The surface covered by the binder ran across several short strands and neighbouring loops of a pentapeptide repeat-containing protein from Lysinibacillus xylanilyticus. It was rich in acidic side chains, with lysines and a few hydrophobic residues among them. The binder was a 121-residue nanobody. All structures and outcomes described here came from computation, and none was checked by experiment.

The target sequence was: MFGFEDVFYDEEPYLSNQLITNTSRENDSIDGLIVSKILFQKVSLIHSNFNKIDMTDVIFENCDLSNSTFNEGIIHRVTFKNSKLVRC

The starting nanobody was: QVQLVESGGGLVQAGGSLRLSCAASGFTSSILRMAWYRQAPGKEREWVAAITVRLDYARYADSVKGRFTISRDNAKNTVYLQMNSLKPEDTAVYYCNVPTLTPDLELRSYWGQGTQVTVSA

Co-folded model of the target and the binder:
Amino acid sequence: MFGFEDVFYDEEPYLSNQLITNTSRENDSIDGLIVSKILFQKVSLIHSNFNKIDMTDVIFENCDLSNSTFNEGIIHRVTFKNSKLVRC
Amino acid sequence: QVQLVESGGGLVQAGGSLRLSCAASGFTSSILRMAWYRQAPGKEREWVAAITVRLDYARYADSVKGRFTISRDNAKNTVYLQMNSLKPEDTAVYYCNVPTLTPDLELRSYWGQGTQVTVSA
Repeated sequence: MFGFEDVFYDEEPYLSNQLITNTSRENDSIDGLIVSKILFQKVSLIHSNFNKIDMTDVIFENCDLSNSTFNEGIIHRVTFKNSKLVRC
Repeated sequence: QVQLVESGGGLVQAGGSLRLSCAASGFTSSILRMAWYRQAPGKEREWVAAITVRLDYARYADSVKGRFTISRDNAKNTVYLQMNSLKPEDTAVYYCNVPTLTPDLELRSYWGQGTQVTVSA
């Protein structure tokens, strides 16, 4: 069973139907990530590159995504609550 | 019934080309990504290439970059692998792979039967 940390090493990264909490990562790069029906709470993903990300039905609550990029992706029904998005 | 049917394998001399196809049928959920894997005798199955459906974004294993091209036909749920500049090291059974979400939101992976590619020196 693979969770959130596994996607950073997966050739076919996919996250679905999960609550992801209390984790921090920086200076990551991930290509072609598909995210569906995820709640991120108290998550930090800073200085990171999410190239060609496909996000649908995602909530970021109390998260920090500052200095991260979401190049040429799909952002659909994504909600940010009390979250930092500086220099995104 | 979900079905993945690969075709296009065969015997080719080194430096030659082949084009593989995988036709997907029977899926009730949206297909989000289609992929090719391969397995040589005595080796573990390895990822070769994948393409995301909504973005048409292709990614490749380092060993095939610049030589292989993955593409798809949106209307037919068919994925292709164009293999150029083939080497004996590319000899393997090539498998089509399609992950999908079940109605219970579980990720489920479907595999074809495989098609043999043999590259002679």

Residues are numbered sequentially along each chain, without an antibody numbering scheme, and mutations always refer to the binder. At the start, binder R33 in CDR1, framework residues Y37 and W47, and A50 in CDR2 gathered around target E12. The rest of the CDR2 contacts spanned target E11, D31, N51, K52, D54, T56 and I74, while binder leucines in CDR1 and CDR3 lay against target Y14, N17 and K37. Each variant was made from the best design so far and compared with it.

The first variant, D104F, was predicted to weaken binding greatly. The CDR3 aspartate had only grazed target N17, yet with phenylalanine the nanobody could not be placed on the target with confidence. So small a contact did not explain the loss, although a large hydrophobic ring may have suited the loop poorly.

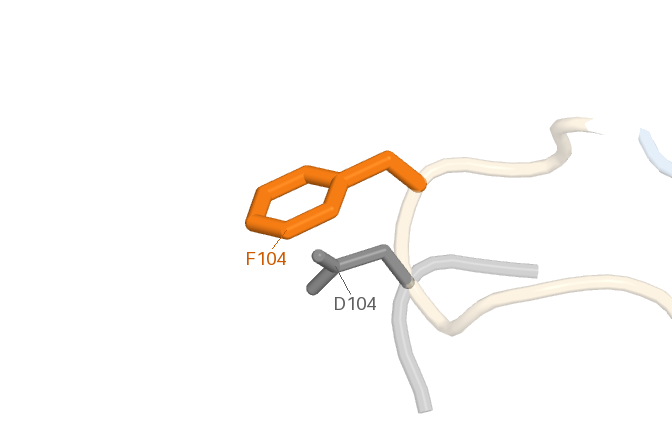
D104F is laid onto the earlier design's pose, with the old side chain gray and the new one orange; target residues, blue in these close-ups, are too distant to be drawn here. These views use one predicted model apiece and draw its polar contacts as dashes; the text counts only contacts that most of the models share.

With R59Y+D104H, predicted binding was much weaker, and no reliable pose emerged. Binder R59, in CDR2, had hydrogen-bonded to the backbone of target E11 and rested against target D31. Tyrosine removed a positive charge from this acidic neighbourhood, a plausible cost, but the variant also replaced binder D104, where a substitution alone had already done harm.

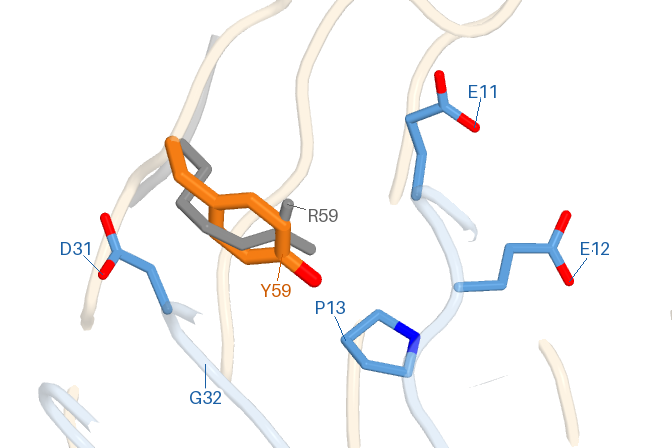
R59Y is shown with target E11, E12, P13, D31 and G32.

Y57H+N97D made the modelled interaction far weaker and left the arrangement of the complex uncertain. Binder Y57, in CDR2, had formed hydrogen bonds with target D31 and N51 while lying against D31 and K52, and the shorter histidine may not have reached the same partners. In CDR3, N97D put a negative charge at a position that brushed target E12. Either mutation could have been responsible.

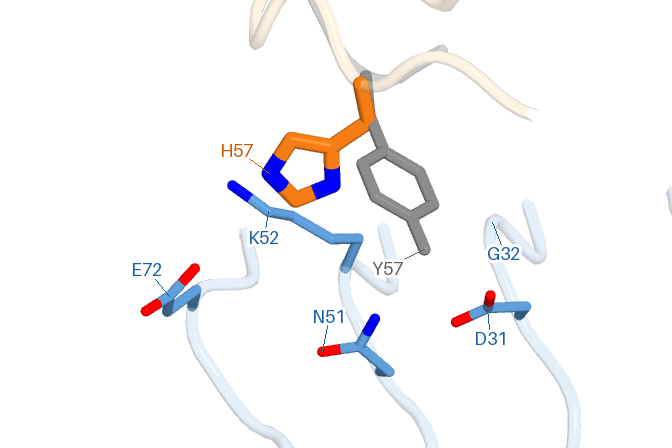
Y57H is laid onto the earlier design's pose beside target D31, G32, N51, K52 and E72.

L105Y was predicted to strengthen binding. The CDR3 leucine had packed against target N17 and K37. Tyrosine kept both contacts, added one with target S36 and formed a hydrogen bond to target D57. A longer side chain with a polar tip seemed to suit this patch, providing packing surface while also reaching the aspartate. This variant became the best design so far.

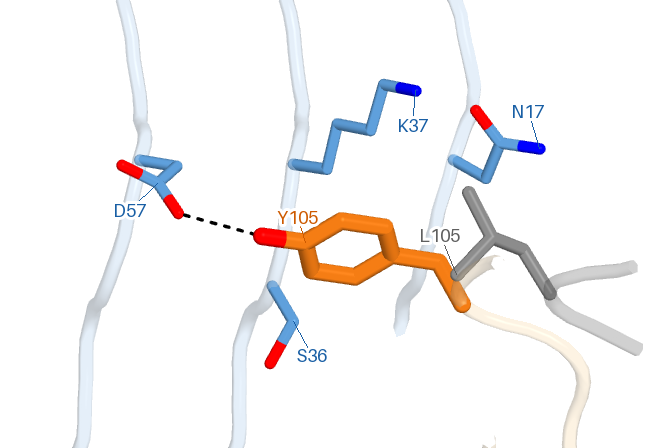
L105Y is shown with target N17, S36, K37 and D57.

For L55M+R59E+P99M, predicted binding was far weaker, with no dependable placement of the binder. In CDR2, L55 had rested on target K52 and I74, and in CDR3, P99 had made marginal contact with target E12. The charge reversal at binder position 59 was an obvious suspect, since it brought a carboxylate toward target E11 and D31, but its effect could not be separated from those of the two methionines.

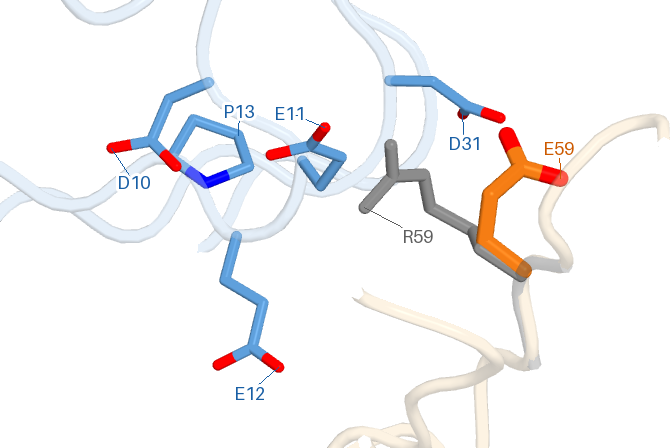
R59E is laid onto the earlier design's pose near target D10, E11, E12, P13 and D31.

E106D left predicted binding essentially unchanged. Neither the glutamate nor the aspartate at this CDR3 position made a lasting contact with the target, so shortening the side chain while keeping its charge apparently mattered little. E106 was retained.

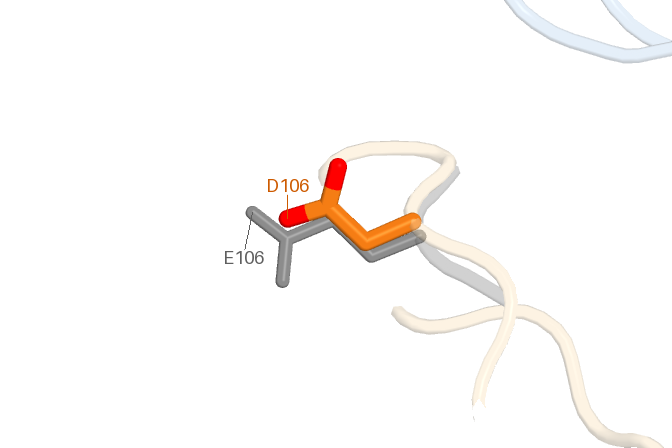
E106D is shown with no target residue near enough to be drawn.

Under A35K+R54Y+Y105R, the modelled interaction became much weaker, and the model settled on no convincing complex. Binder R54, in CDR2, had made a salt bridge with target D54, a hydrogen bond to T56 and a packing contact with I74, and tyrosine could not supply the charge for that bridge. A35K put a long side chain in place of a small CDR1 residue at the edge of target E12, and Y105R replaced the newly gained tyrosine. The result could not be assigned to any one of the three.

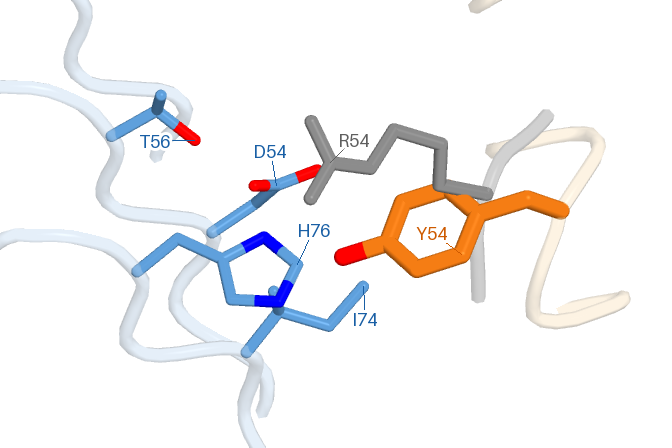
R54Y is laid onto the earlier design's pose with target D54, T56, I74 and H76.

L32R+P99V+S109P gave stronger predicted binding. The contacts with target Y14 were redistributed: binder L32 and L101 had packed on the ring before, whereas now V99 did so and P109, at a previously uninvolved CDR3 position, touched it lightly. The new R32 in CDR1 only skimmed target I34 and D54. Elsewhere, binder E106 gained packing and a hydrogen bond with target N17, while binder Y105 exchanged its packing on N17 and S36 for packing on target D57. These shifts suggested that CDR3 had settled differently, perhaps helped by the branched valine against the aromatic ring. No single mutation could be credited, and all three were carried forward.

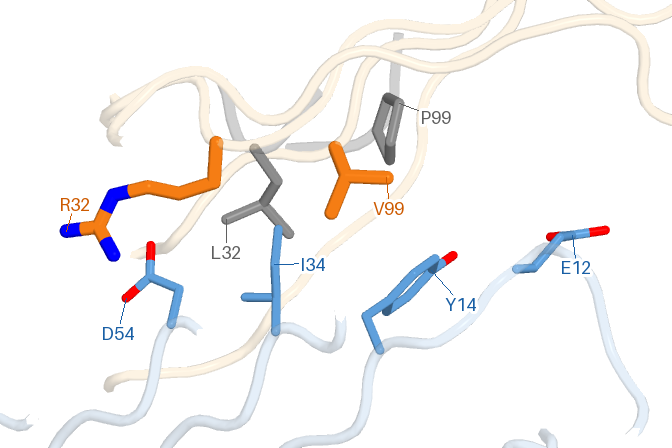
L32R and P99V are shown with target E12, Y14, I34 and D54.

Y57I on its own was predicted to weaken binding severely, and it yielded no trustworthy pose. The binder's tyrosine had been hydrogen-bonding to target D31 and N51 and packing against D31, G32 and K52. Isoleucine has neither the hydroxyl nor the long, flat ring, so hydrophobic character alone appeared insufficient for this polar site.

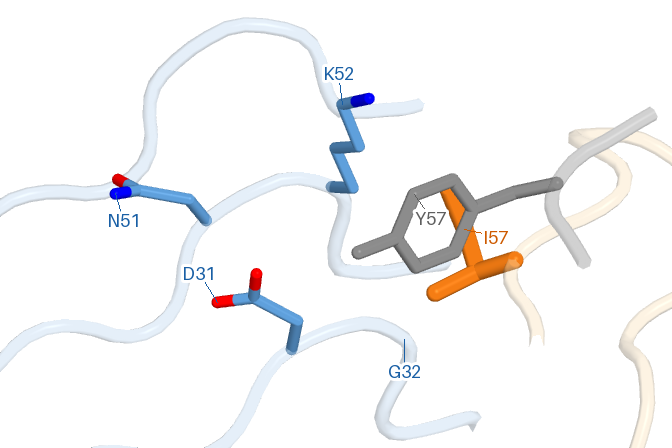
Y57I is shown with target D31, G32, N51 and K52.

Predicted binding was also far weaker with R54Y+Y57E, for which the binder's position remained unresolved. This variant removed the arginine that paired with target D54 and replaced the tyrosine with a carboxylate, which would be expected to repel target D31. Since losing binder Y57 had been damaging by itself, the variant said little about R54 separately.

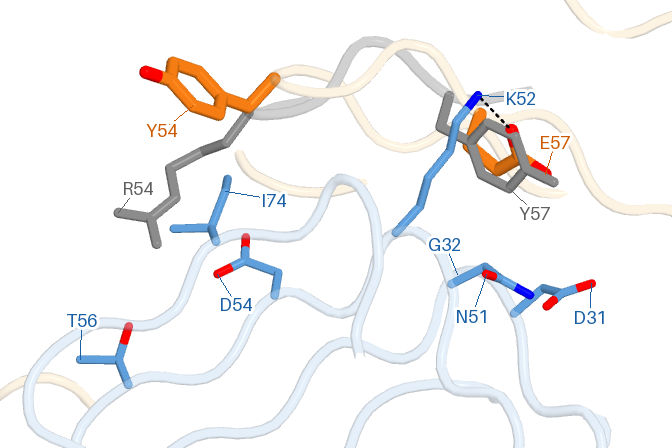
Y57E and R54Y are shown with target D31, G32, N51, K52, D54, T56 and I74.

The single mutation L55Y made the modelled interaction much weaker, and no pose could be assigned confidently. The binder's leucine had lain against target I74 and K52, whose side chain offers a hydrocarbon stem for packing. The larger, more rigid tyrosine may have been too bulky for that space.

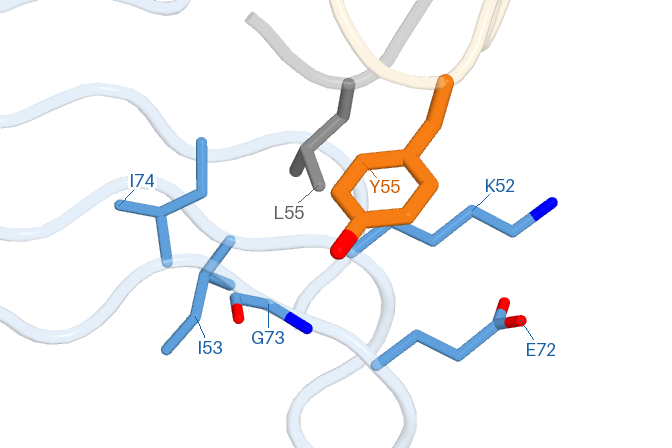
L55Y is shown with target K52, I53, E72, G73 and I74.

With T100V+Y105R, the modelled interaction grew stronger. Like the tyrosine before it, binder R105 made a backbone hydrogen bond to target S36 and packed against K37 and D57, but it also formed a salt bridge with D57. Binder D104 gained a backbone hydrogen bond to target K37. Position 100, in CDR3, had no steady target contact as either threonine or valine. The new charge pair was therefore the likelier explanation, although an indirect effect of valine on the loop was not excluded. Both mutations were kept, and the result suggested that the earlier loss with A35K+R54Y+Y105R had owed more to the other two changes.

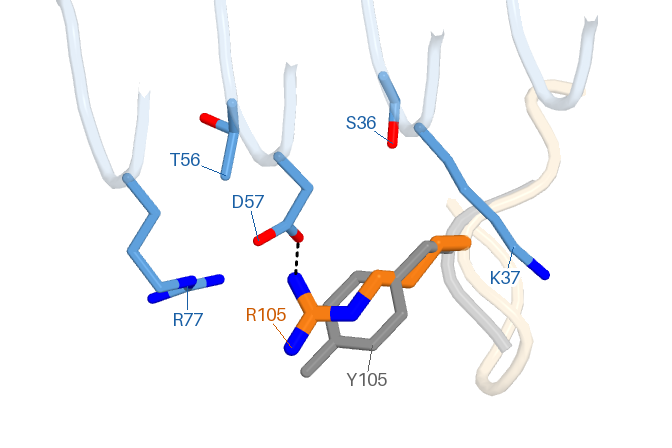
Y105R is shown with target S36, K37, T56, D57 and R77.

R59W+P109D was predicted to weaken binding sharply, leaving no well-defined complex. By this stage binder R59 formed salt bridges with target E12 and D31 and hydrogen bonds to the backbone of E11 and D31, a network that neutral tryptophan could not be expected to reproduce. The other mutation placed a charge where binder P109 now packed on target Y14, and it may have added to the loss.

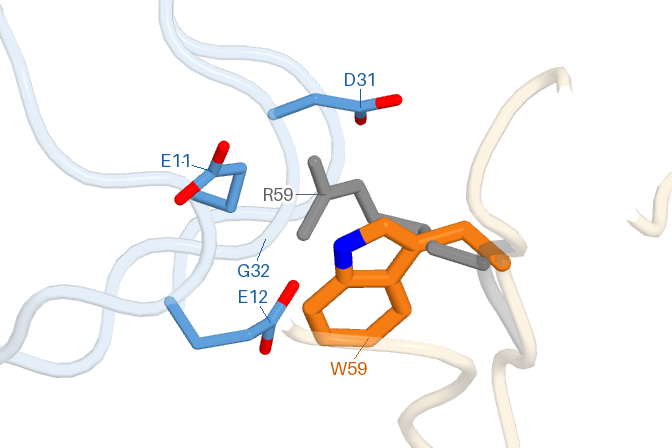
R59W is laid onto the earlier design's pose with target E11, E12, D31 and G32.

The reversion P109S made no appreciable difference to predicted binding. Serine packed on target Y14 as proline had, and the only contact lost was between binder Y57 and target G32. The proline ring thus seemed dispensable in this background, though P109 remained in the best design so far.

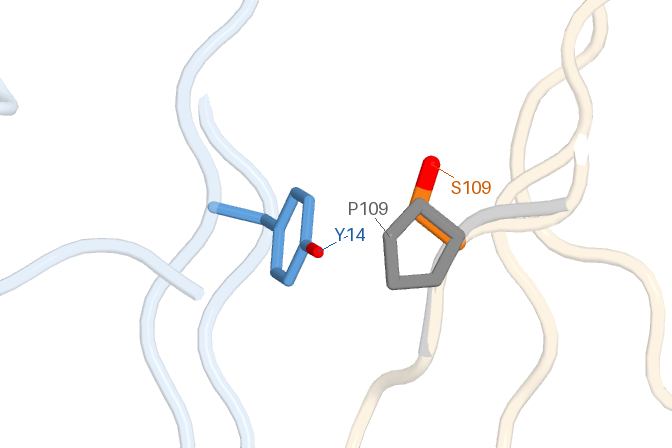
P109S is shown beside target Y14.

For R33Q+R105D, predicted binding was much weaker. Binder R33 had formed a salt bridge with target E12 and hydrogen bonds to the backbone of E12 and P13, whereas glutamine only packed on P13 and I34. Binder D105 kept the backbone hydrogen bond to target S36 and found a salt bridge with target R77, but sat close to the like charge of target D57. Binder W47 shifted from target E11 and E12 to P13, and binder R54 lost its hydrogen bond to target T56. The new contacts, including a hydrogen bond from binder Y37 to target E12, apparently did not compensate for removing two arginines from acidic partners.

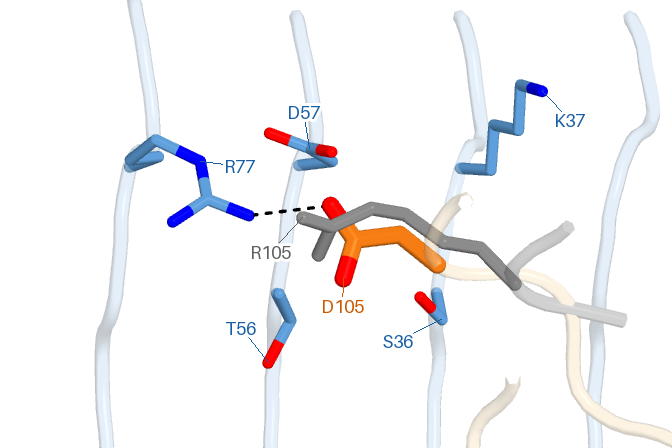
R105D is shown with target S36, K37, T56, D57 and R77.

L55H+R105K weakened the modelled interaction, though less drastically. Binder H55 kept the packing on target K52 and I74, added packing on D54 and hydrogen-bonded to the backbone of K52 and E72. Binder K105, despite its positive charge, lost the contact and salt bridge with target D57 and lay near the similarly charged target R77. Binder R32 gained a salt bridge with target D54, but R33 lost its contacts with target P13 and I34, and R54 its bond to target T56. Lysine may have been a poor substitute for arginine's broad guanidinium group, or histidine may have displaced its neighbours. The variant was not retained.

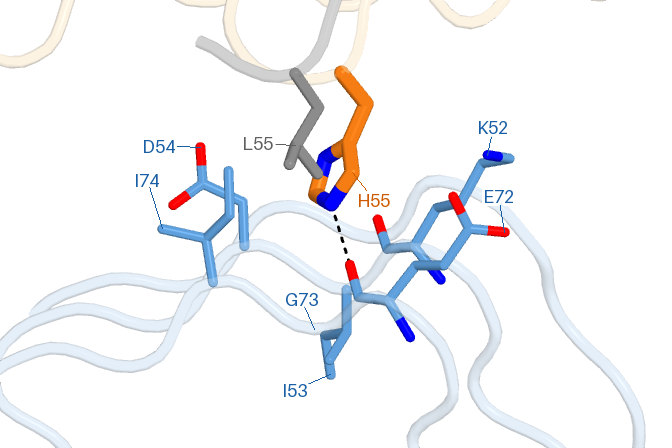
L55H is shown with target K52, I53, D54, E72, G73 and I74.

R33I+R54H+Y57S was predicted to weaken binding greatly, and no credible pose was obtained. The three original side chains had supplied salt bridges to target E12 and D54 and hydrogen bonds to target D31 and N51. Their replacements were shorter and largely uncharged, and probably could not maintain these interactions, although the share of each was unknown.

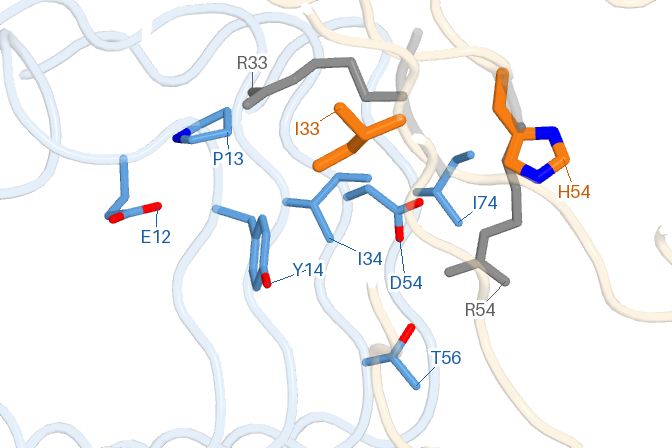
R33I and R54H are shown with target E12, P13, Y14, I34, D54, T56 and I74.

The best design overall was the one obtained with T100V+Y105R. Relative to the start it carried L32R+P99V+T100V+L105R+S109P, had a confidently modelled interface and was predicted to bind far more strongly.

Its sequence was: QVQLVESGGGLVQAGGSLRLSCAASGFTSSIRRMAWYRQAPGKEREWVAAITVRLDYARYADSVKGRFTISRDNAKNTVYLQMNSLKPEDTAVYYCNVVVLTPDRELRPYWGQGTQVTVSA

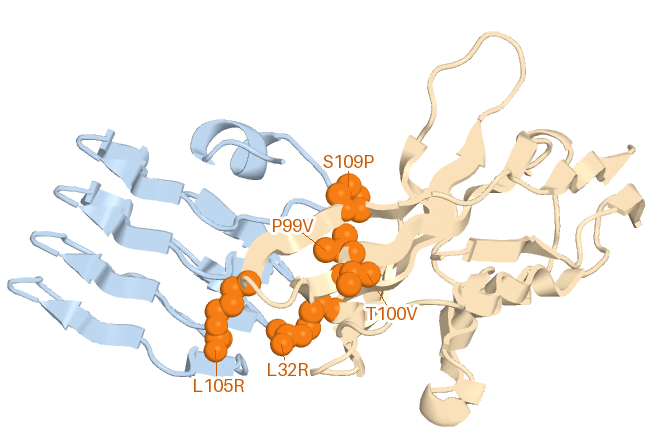
The whole final complex is shown with the target pale blue, the binder pale orange and the side chains that differ from the start as orange spheres.

Taken together, the predictions favored a binder that met the target's carboxylates with arginines: R33 at target E12, R59 at target E12 and D31, R54 at target D54, and R105 at target D57. Support for the first three came from their contacts and from combined mutations only. At binder position 105, tyrosine was preferred to leucine, and arginine did better still when paired with T100V. The predictions also favored tyrosine at binder position 57, bonding to target D31 and N51, and a compact leucine at 55 against target K52 and I74. Nonpolar packing completed the modelled interface, with binder W47 and A50 at target E12 and binder V99 and L107 at target Y14, while position 109 accepted proline or serine. The changes to avoid, on this computed evidence, were bulky aromatics at binder positions 55 and 104, loss of the tyrosine at 57, and acidic or neutral replacements for the arginines facing the target's acidic residues.